# Mutating an antibody Fv against an XRE-family HTH domain

The target was the XRE-family HTH domain of a DNA-binding transcriptional regulator from Lactobacillales.

Target sequence: MKNKVRGYRTMGGYNQKQLADILEITPQSLSAKENGRRSFNDFEKVLLLDLFKEIEPELTIDKLFFDQEVSKS

Starting Fv, numbered sequentially along each chain: VH: EVKLVESGEGLVKPGGSLKLSCAASGFTIKNQLMSWVRQTPEKRLDWVAYIIEILNSIYYADTVKGRFTISRDNARNTLYLQMSSLKSEDTAMYYCTRDETIDHKLFMGVWGTGTTVTVSS VL: DIVMTQSQKFMSTSVGDRVSVTCKASQNIMRKVAWYQQKSGQSPKVVIYSASNRFSGVPDRFTGSGSGTDFTLTISNVQSEDLAEYFCHQDYDESRTFGGGTKLEIK

Backbone model:
Amino acid sequence: MKNKVRGYRTMGGYNQKQLADILEITPQSLSAKENGRRSFNDFEKVLLLDLFKEIEPELTIDKLFFDQEVSKS
Amino acid sequence: EVKLVESGEGLVKPGGSLKLSCAASGFTIKNQLMSWVRQTPEKRLDWVAYIIEILNSIYYADTVKGRFTISRDNARNTLYLQMSSLKSEDTAMYYCTRDETIDHKLFMGVWGTGTTVTVSS
Amino acid sequence: DIVMTQSQKFMSTSVGDRVSVTCKASQNIMRKVAWYQQKSGQSPKVVIYSASNRFSGVPDRFTGSGSGTDFTLTISNVQSEDLAEYFCHQDYDESRTFGGGTKLEIK
């Protein structure tokens, strides 16, 4: 649900169009997924982890994608 | 040399069970995207299931969901497919595969040699 | 499930010719298509990934093209060793569906 994709994308120097091209999705779809309106699928998660490990080699799926939803309490 | 070798071929009756193995060599299956793909007698390729350990994710085709279980044993470097409630439609050559990533693009770059499952009365 | 359609089940060609194998997706899948070659008695092998990227060791006479819904594998200067069945495959969603296959025959 929540994720750090925008943060890692920015650290890597990618704009949304560039990252969307890498994932082979539209920039609109990427924007929705970064904002939590839509979920990344398993293949997108694999590719994102592969890409962002170039920045942070010990990056885990749990760190990149929160393993629980942000509570609205 | 990177290799995948399936085993566990069998002739079973409808409703029966069978367990397939896929032994990997030349790489460690831990954290790999591994799949089972089957080829029917009509030569149609059907994707069956994948397991992605690094995501803790398993996914099944609707046609096998609830009847098949994909699993792995990292110590034996082996992928498994436990099949139950088998139907004649499950008759096929079963391949295991490993996805590869080049320039952040996925594809099934390694295929096993296949093992035959026949479901017949 | 995303349906991948290869409308030609069989195609005949001659050595030295140019042949195009087509594949149509039931929805926009961007460039998330791979092409697999299967020779008789062998396992499938990838030849093209991401619509147009040639896998290592694949001759440059194999070209992939297309995006969205319409994809093509073109083999120029066909050789007898290209006799095989060709399958398109999508990784756009988790259903990972294949086309029905196109068998290339040398006449």

All structures and binding effects here are model predictions, and experiments might show something different.

## 1. Heavy 50, light 96

The first variant paired Y to R at heavy position 50 with R to N at light 96. Predicted call: much weaker binding. Heavy Y50 had hydrogen-bonded to target D42 and packed against D42 and F43. Arginine, despite a charge suited to aspartate, kept only F43, which light N96 no longer held.

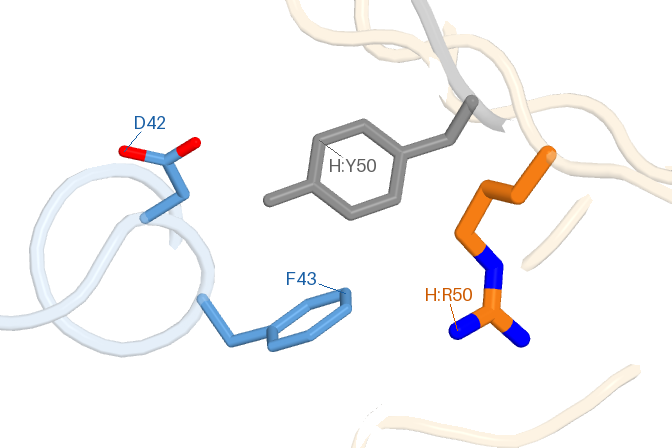
Heavy Y to R at 50 near target D42 and F43, with old side chains gray, new ones orange and target residues blue. In every panel, a dashed line is a polar contact in that particular model; the description keeps to bonds found in a majority of the models.

## 2. Heavy 57 and 105, light 96

With S to T at heavy 57, K to R at heavy 105 and R to F at light 96, predicted binding was essentially unaffected. Heavy T57 lost serine's hydrogen bond to target D42, but heavy R105 preserved the salt bridge to E24, and light F96 still met F43.

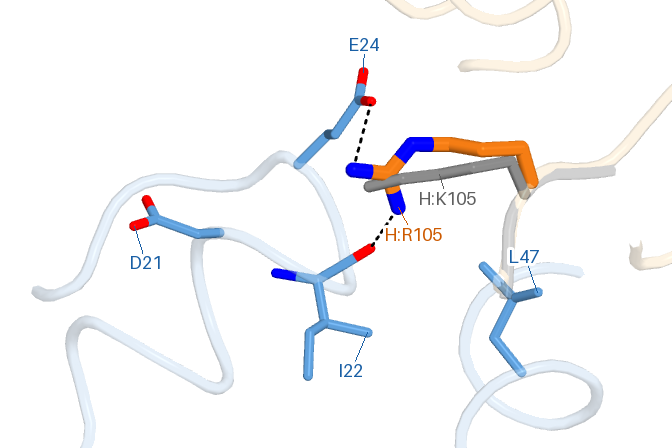
Heavy K to R at 105, with target D21, I22 and E24.

## 3. Heavy 54 and 104

For modelled binding, I to Y at heavy 54 plus H to Y at heavy 104 was beneficial. Heavy Y54 kept the contact with target L49. Heavy Y104 still lay against I22 and L51, but packed on D50 and hydrogen-bonded to E54 instead of D50, plausibly thanks to its longer reach. This became the parent.

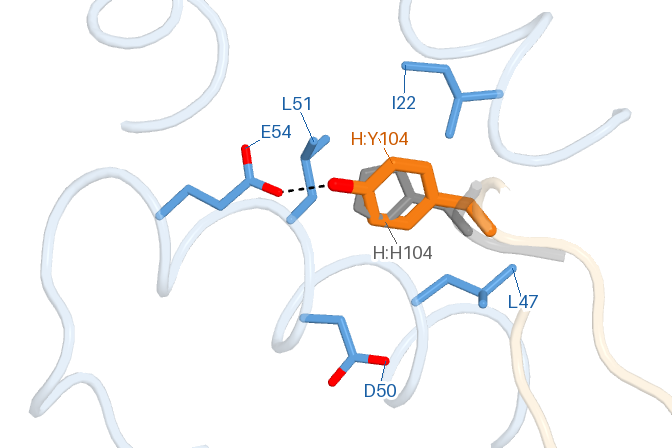
Heavy H to Y at 104, with target I22, D50, L51 and E54.

## 4. Heavy 50, light 93 and 94

After Y to K at heavy 50, D to Y at light 93 and E to K at light 94, expected binding was far poorer. The parent's heavy Y50 and light E94 both engaged target D42 and F43. The variant had no reliable pose, so its contacts could not explain the drop.

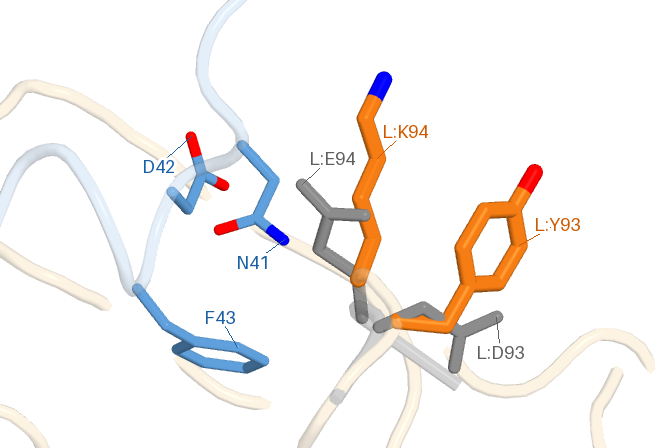
Light E to K at 94 and D to Y at 93, laid onto the parent's pose near target N41, D42 and F43.

## 5. Heavy 50 and 105, light 92

Next came Y to F at heavy 50, K to S at heavy 105 and Y to H at light 92. Predicted call: sharply reduced binding. Lacking the hydroxyl, heavy F50 kept target F43 but lost D42. Heavy S105 gave up the E24 salt bridge, and light H92 traded a backbone hydrogen bond to N41 for a bond to E24.

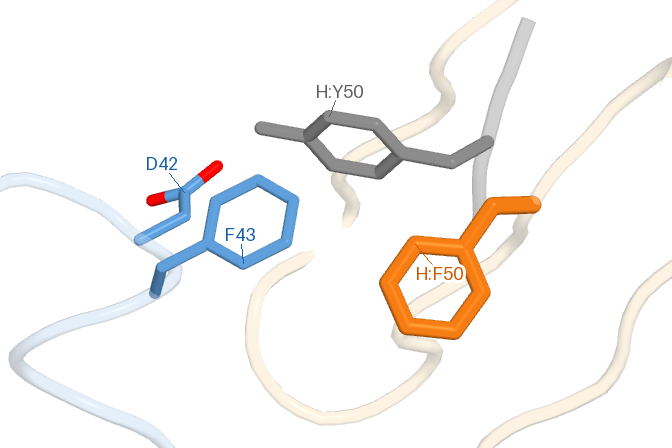
Heavy Y to F at 50, with target D42 and F43.

## 6. Heavy 57, light 91, 93 and 94

With S to K at heavy 57, D to M at light 91, D to W at light 93 and E to I at light 94, predicted binding suffered badly. Heavy S57 and light E94 had both hydrogen-bonded to target D42. Added bulk may have crowded that area, but no dependable pose emerged to check.

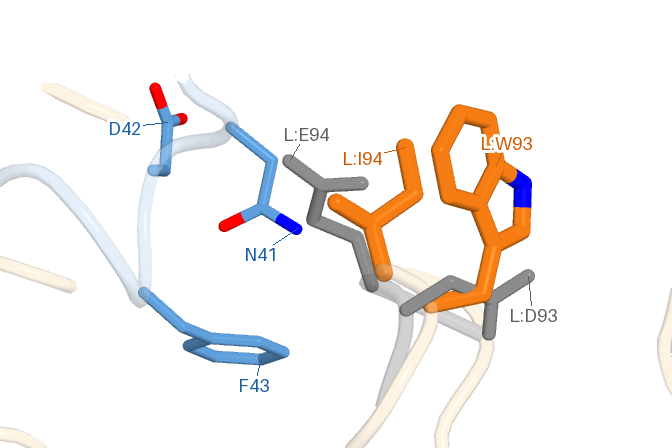
Light E to I at 94 and D to W at 93, with target N41, D42 and F43.

## 7. Heavy 32 and 55, light 30 and 91

Together, Q to S at heavy 32, L to I at heavy 55, M to F at light 30 and D to N at light 91 helped modelled binding. Heavy I55 still packed on target D42, K45 and I61, and light F30 on E24 and I25. The other two made little or no contact. Heavy Y54 gained V46 while heavy K105 lost its E24 salt bridge, so the contacts offered no clear explanation. These mutations were carried forward.

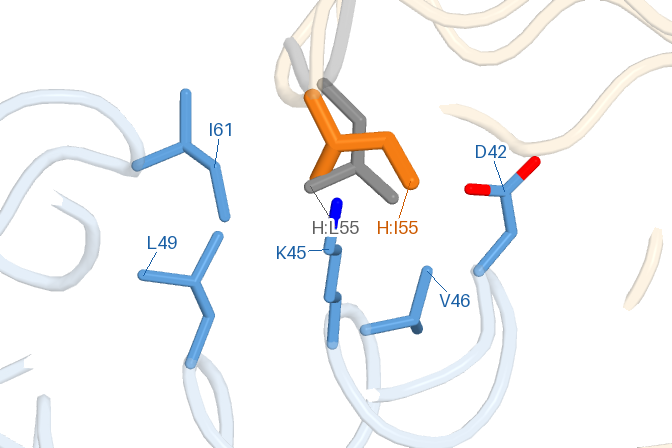
Heavy L to I at 55, with target D42, K45 and I61.

## 8. Heavy 50, 52 and 106, light 94

Given Y to L at heavy 50, I to V at heavy 52, L to Y at heavy 106 and E to T at light 94, binding was expected to be much poorer. The original residues had covered target D42, F43, V46 and L47. Without a credible pose, no single mutation could be blamed.

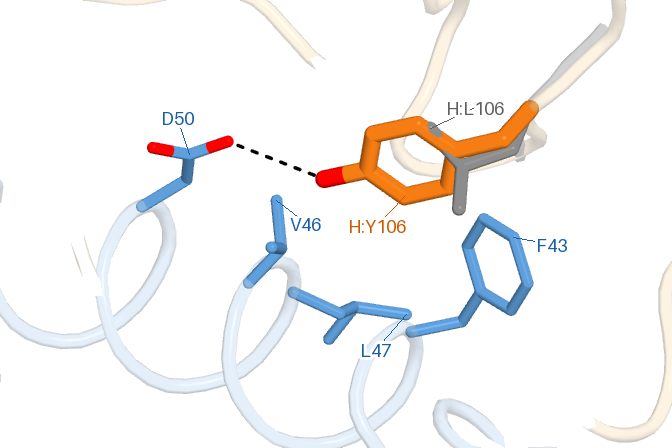
Heavy L to Y at 106, with target F43, V46, L47 and D50.

## 9. Heavy 33, light 31 and 96

This variant combined L to V at heavy 33, R to K at light 31 and R to Q at light 96. Predicted call: enhanced binding. Heavy 33 switched from target F43 to V46, light K31 kept a backbone hydrogen bond to E24, and light Q96 stayed on F43. Heavy L106 gained V46 and light N91 gained F43, suggesting that smaller side chains allowed a closer fit. It became the new parent.

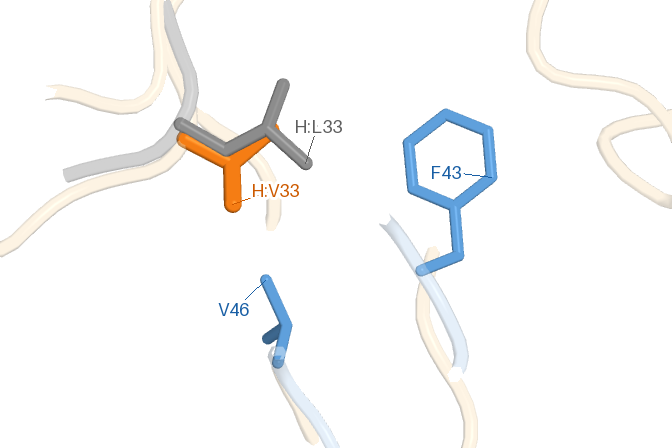
Heavy L to V at 33, with target F43 and V46.

## 10. Heavy 104, light 93 and 94

With Y to S at heavy 104, D to E at light 93 and E to Y at light 94, predicted binding declined. Heavy S104 seemed too short, only grazing target I22 and L47 and losing D50, L51 and E54. Light Y94 lost F43 and the hydrogen bond to D42's backbone, while light 93 stayed marginal.

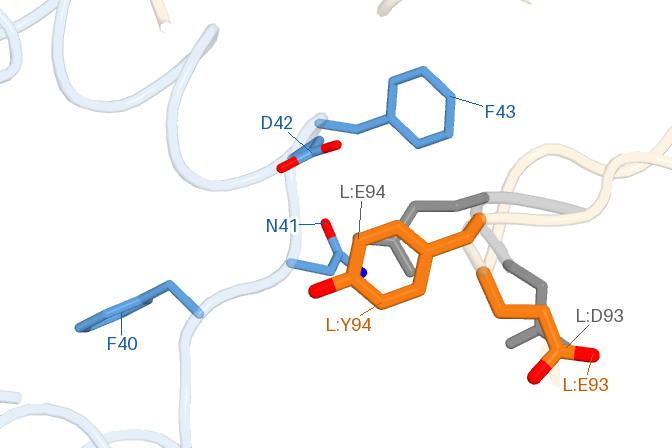
Light E to Y at 94 and D to E at 93, with target N41, D42 and F43.

## 11. Heavy 52 and 106

For modelled binding, I to L at heavy 52 with L to Y at heavy 106 was very harmful. Heavy L52 left target V46 for D42 and F43. Heavy Y106 hydrogen-bonded to D50 but abandoned F43, V46 and L47. The new polar contact apparently could not repay the lost hydrophobic packing.

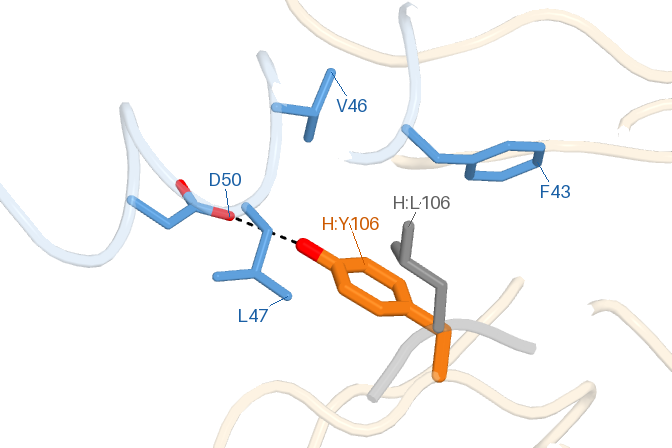
Heavy L to Y at 106, with target F43, V46, L47 and D50.

## 12. Heavy 106, light 92 and 94

After L to I at heavy 106, Y to E at light 92 and E to R at light 94, expected binding was comparable. Heavy I106 kept target F43, V46 and L47. Light E92 retained the bond to N41, which needed only its backbone. Light R94 removed a like-charge pairing with D42 but lost N41, F43 and a hydrogen bond, perhaps an even trade. The parent stayed.

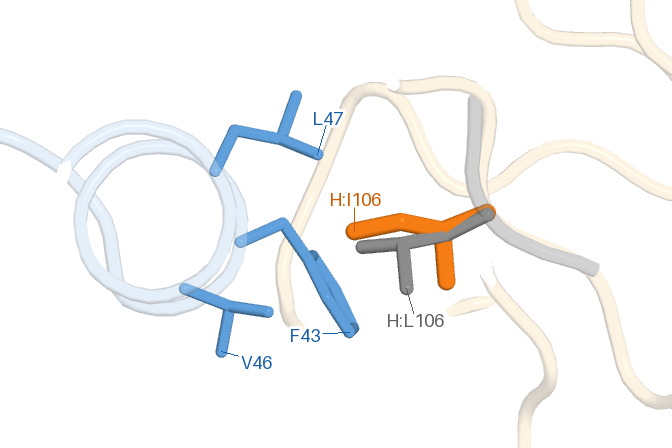
Heavy L to I at 106, with target F43, V46 and L47.

## 13. Heavy 55, light 96

Here I to L at heavy 55 joined Q to Y at light 96. Predicted call: reduced binding. Heavy L55 added target K45, and light Y96 kept F43. However, heavy V33 lost V46 and light N91 lost F43, hinting at a looser fit nearby.

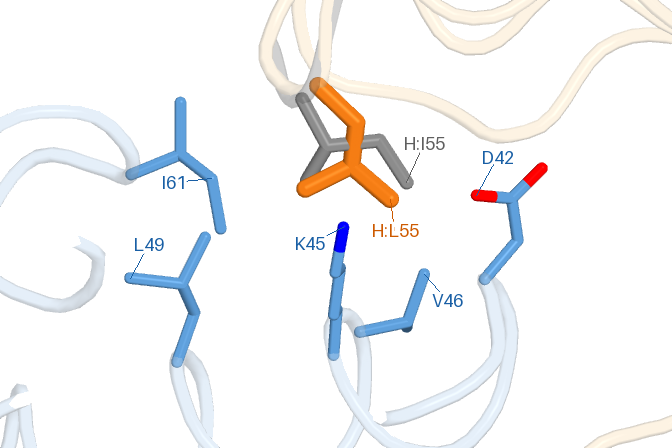
Heavy I to L at 55, with target D42, K45 and I61.

## 14. Heavy 54, 55, 104 and 106

With four heavy mutations, Y to W at 54, I to W at 55, Y to S at 104 and L to S at 106, predicted binding suffered greatly. Heavy W55 packed on target K45, V46 and I61, but heavy W54 lost L49. The serines surrendered nearly all their predecessors' contacts, probably leaving hydrophobic surface uncovered.

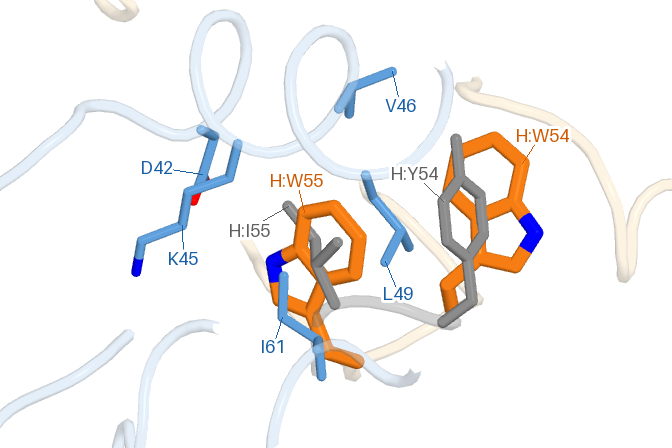
Heavy I to W at 55 and Y to W at 54, with target K45, V46, L49 and I61.

## 15. Heavy 106, light 50

For modelled binding, L to F at heavy 106 plus S to R at light 50 was detrimental. Light R50 formed a salt bridge with target E24, which serine had only brushed. But heavy F106 lost L47 and light N91 lost F43, so the ring may have fitted less well than leucine.

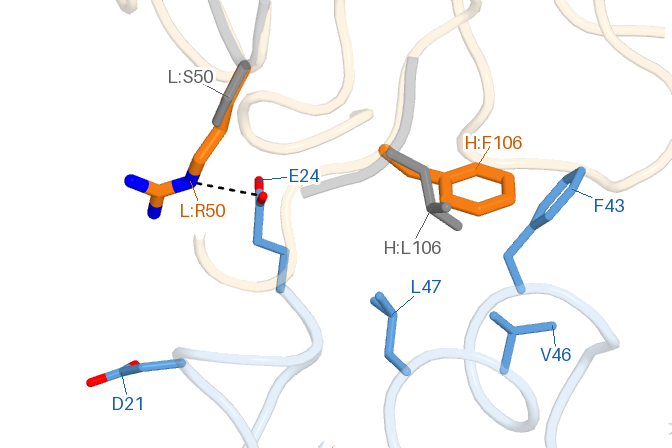
Heavy L to F at 106 and light S to R at 50, with target E24, F43, V46 and L47.

## 16. Heavy 54, 55 and 106

Given Y to L at heavy 54, I to L at heavy 55 and L to F at heavy 106, binding was expected to be poorer. Heavy L54 and V33 lost target V46, though heavy L55 picked up V46 and K45. Heavy F106 kept all of leucine's partners this time, so the contacts explained little.

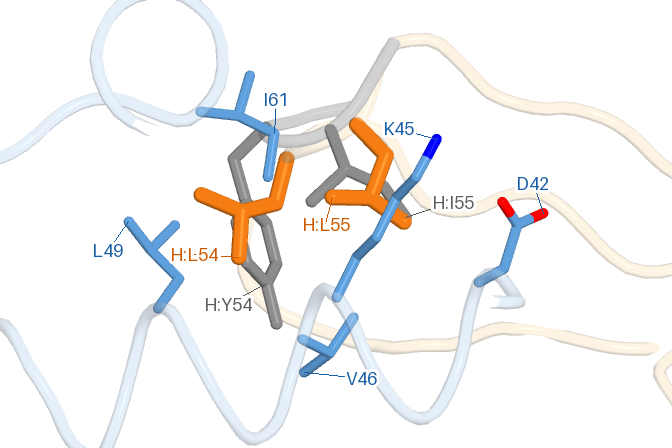
Heavy I to L at 55 and Y to L at 54, with target K45, V46 and L49.

## 17. Heavy 101 and 104

This variant carried T to V at heavy 101 and Y to R at heavy 104. Predicted call: no real change in binding. Heavy 101 remained peripheral. Heavy R104 packed on target I22 and L51 and formed salt bridges with D50 and E54. Like tyrosine, it offered a long body and a polar tip, which may explain the tie. The parent was retained.

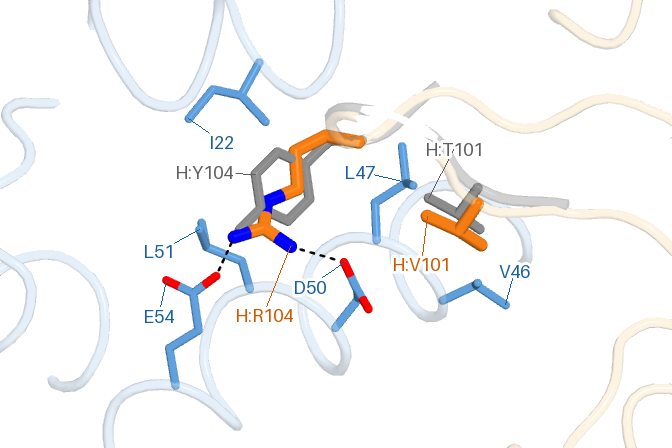
Heavy Y to R at 104 and T to V at 101, with target I22, D50, L51 and E54.

## 18. Heavy 52 and 54, light 31

With I to N at heavy 52, Y to L at heavy 54 and K to R at light 31, predicted binding fell steeply. The pose shifted: polar heavy N52 lost target V46, and heavy L54 lost both V46 and L49, suggesting that this packing had helped seat the antibody. Light R31 kept its backbone bond to E24.

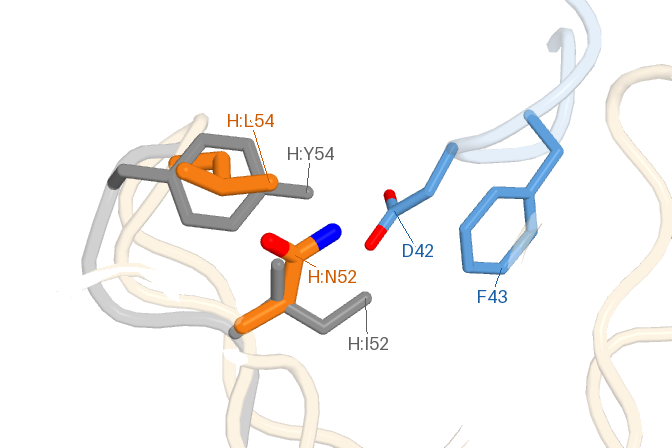
Heavy I to N at 52 and Y to L at 54, with the parent laid onto the new pose near target D42 and F43.

## What this target wants

The best design was variant 9, which included the mutations from variants 3 and 7. It had a confidently modelled interface and far better predicted binding than the start.

Final sequence: VH: EVKLVESGEGLVKPGGSLKLSCAASGFTIKNSVMSWVRQTPEKRLDWVAYIIEYINSIYYADTVKGRFTISRDNARNTLYLQMSSLKSEDTAMYYCTRDETIDYKLFMGVWGTGTTVTVSS VL: DIVMTQSQKFMSTSVGDRVSVTCKASQNIFKKVAWYQQKSGQSPKVVIYSASNRFSGVPDRFTGSGSGTDFTLTISNVQSEDLAEYFCHQNYDESQTFGGGTKLEIK

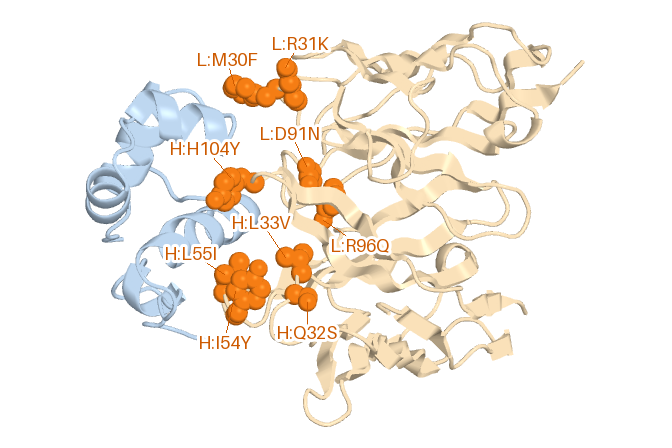
The final complex, with the target pale blue, the Fv pale orange and side chains differing from the start as orange spheres.

Mutations always came in groups, so individual preferences remain inferences. The predictions favored compact aliphatic side chains on the target's F43, V46 and L47 patch: heavy V33, I52, and leucine or isoleucine at heavy 106. Alongside, they favored heavy Y54 on V46 and L49, and heavy I55 on D42 and I61.

Polar partners mattered too. Every variant replacing heavy Y50, which bonded to target D42 and packed on F43, fared far worse. Heavy 104 suited a long, polar-tipped residue, tyrosine or arginine, spanning target I22, L51, D50 and E54. Light F30, K31 and K32 held the E24 region, while light N91, E94 and Q96 flanked F43.

The predictions argued against replacing heavy Y50 or I52, putting aromatics at heavy 106 or serine at heavy 104 or 106, and giving up hydrophobic packing for an extra hydrogen bond or salt bridge.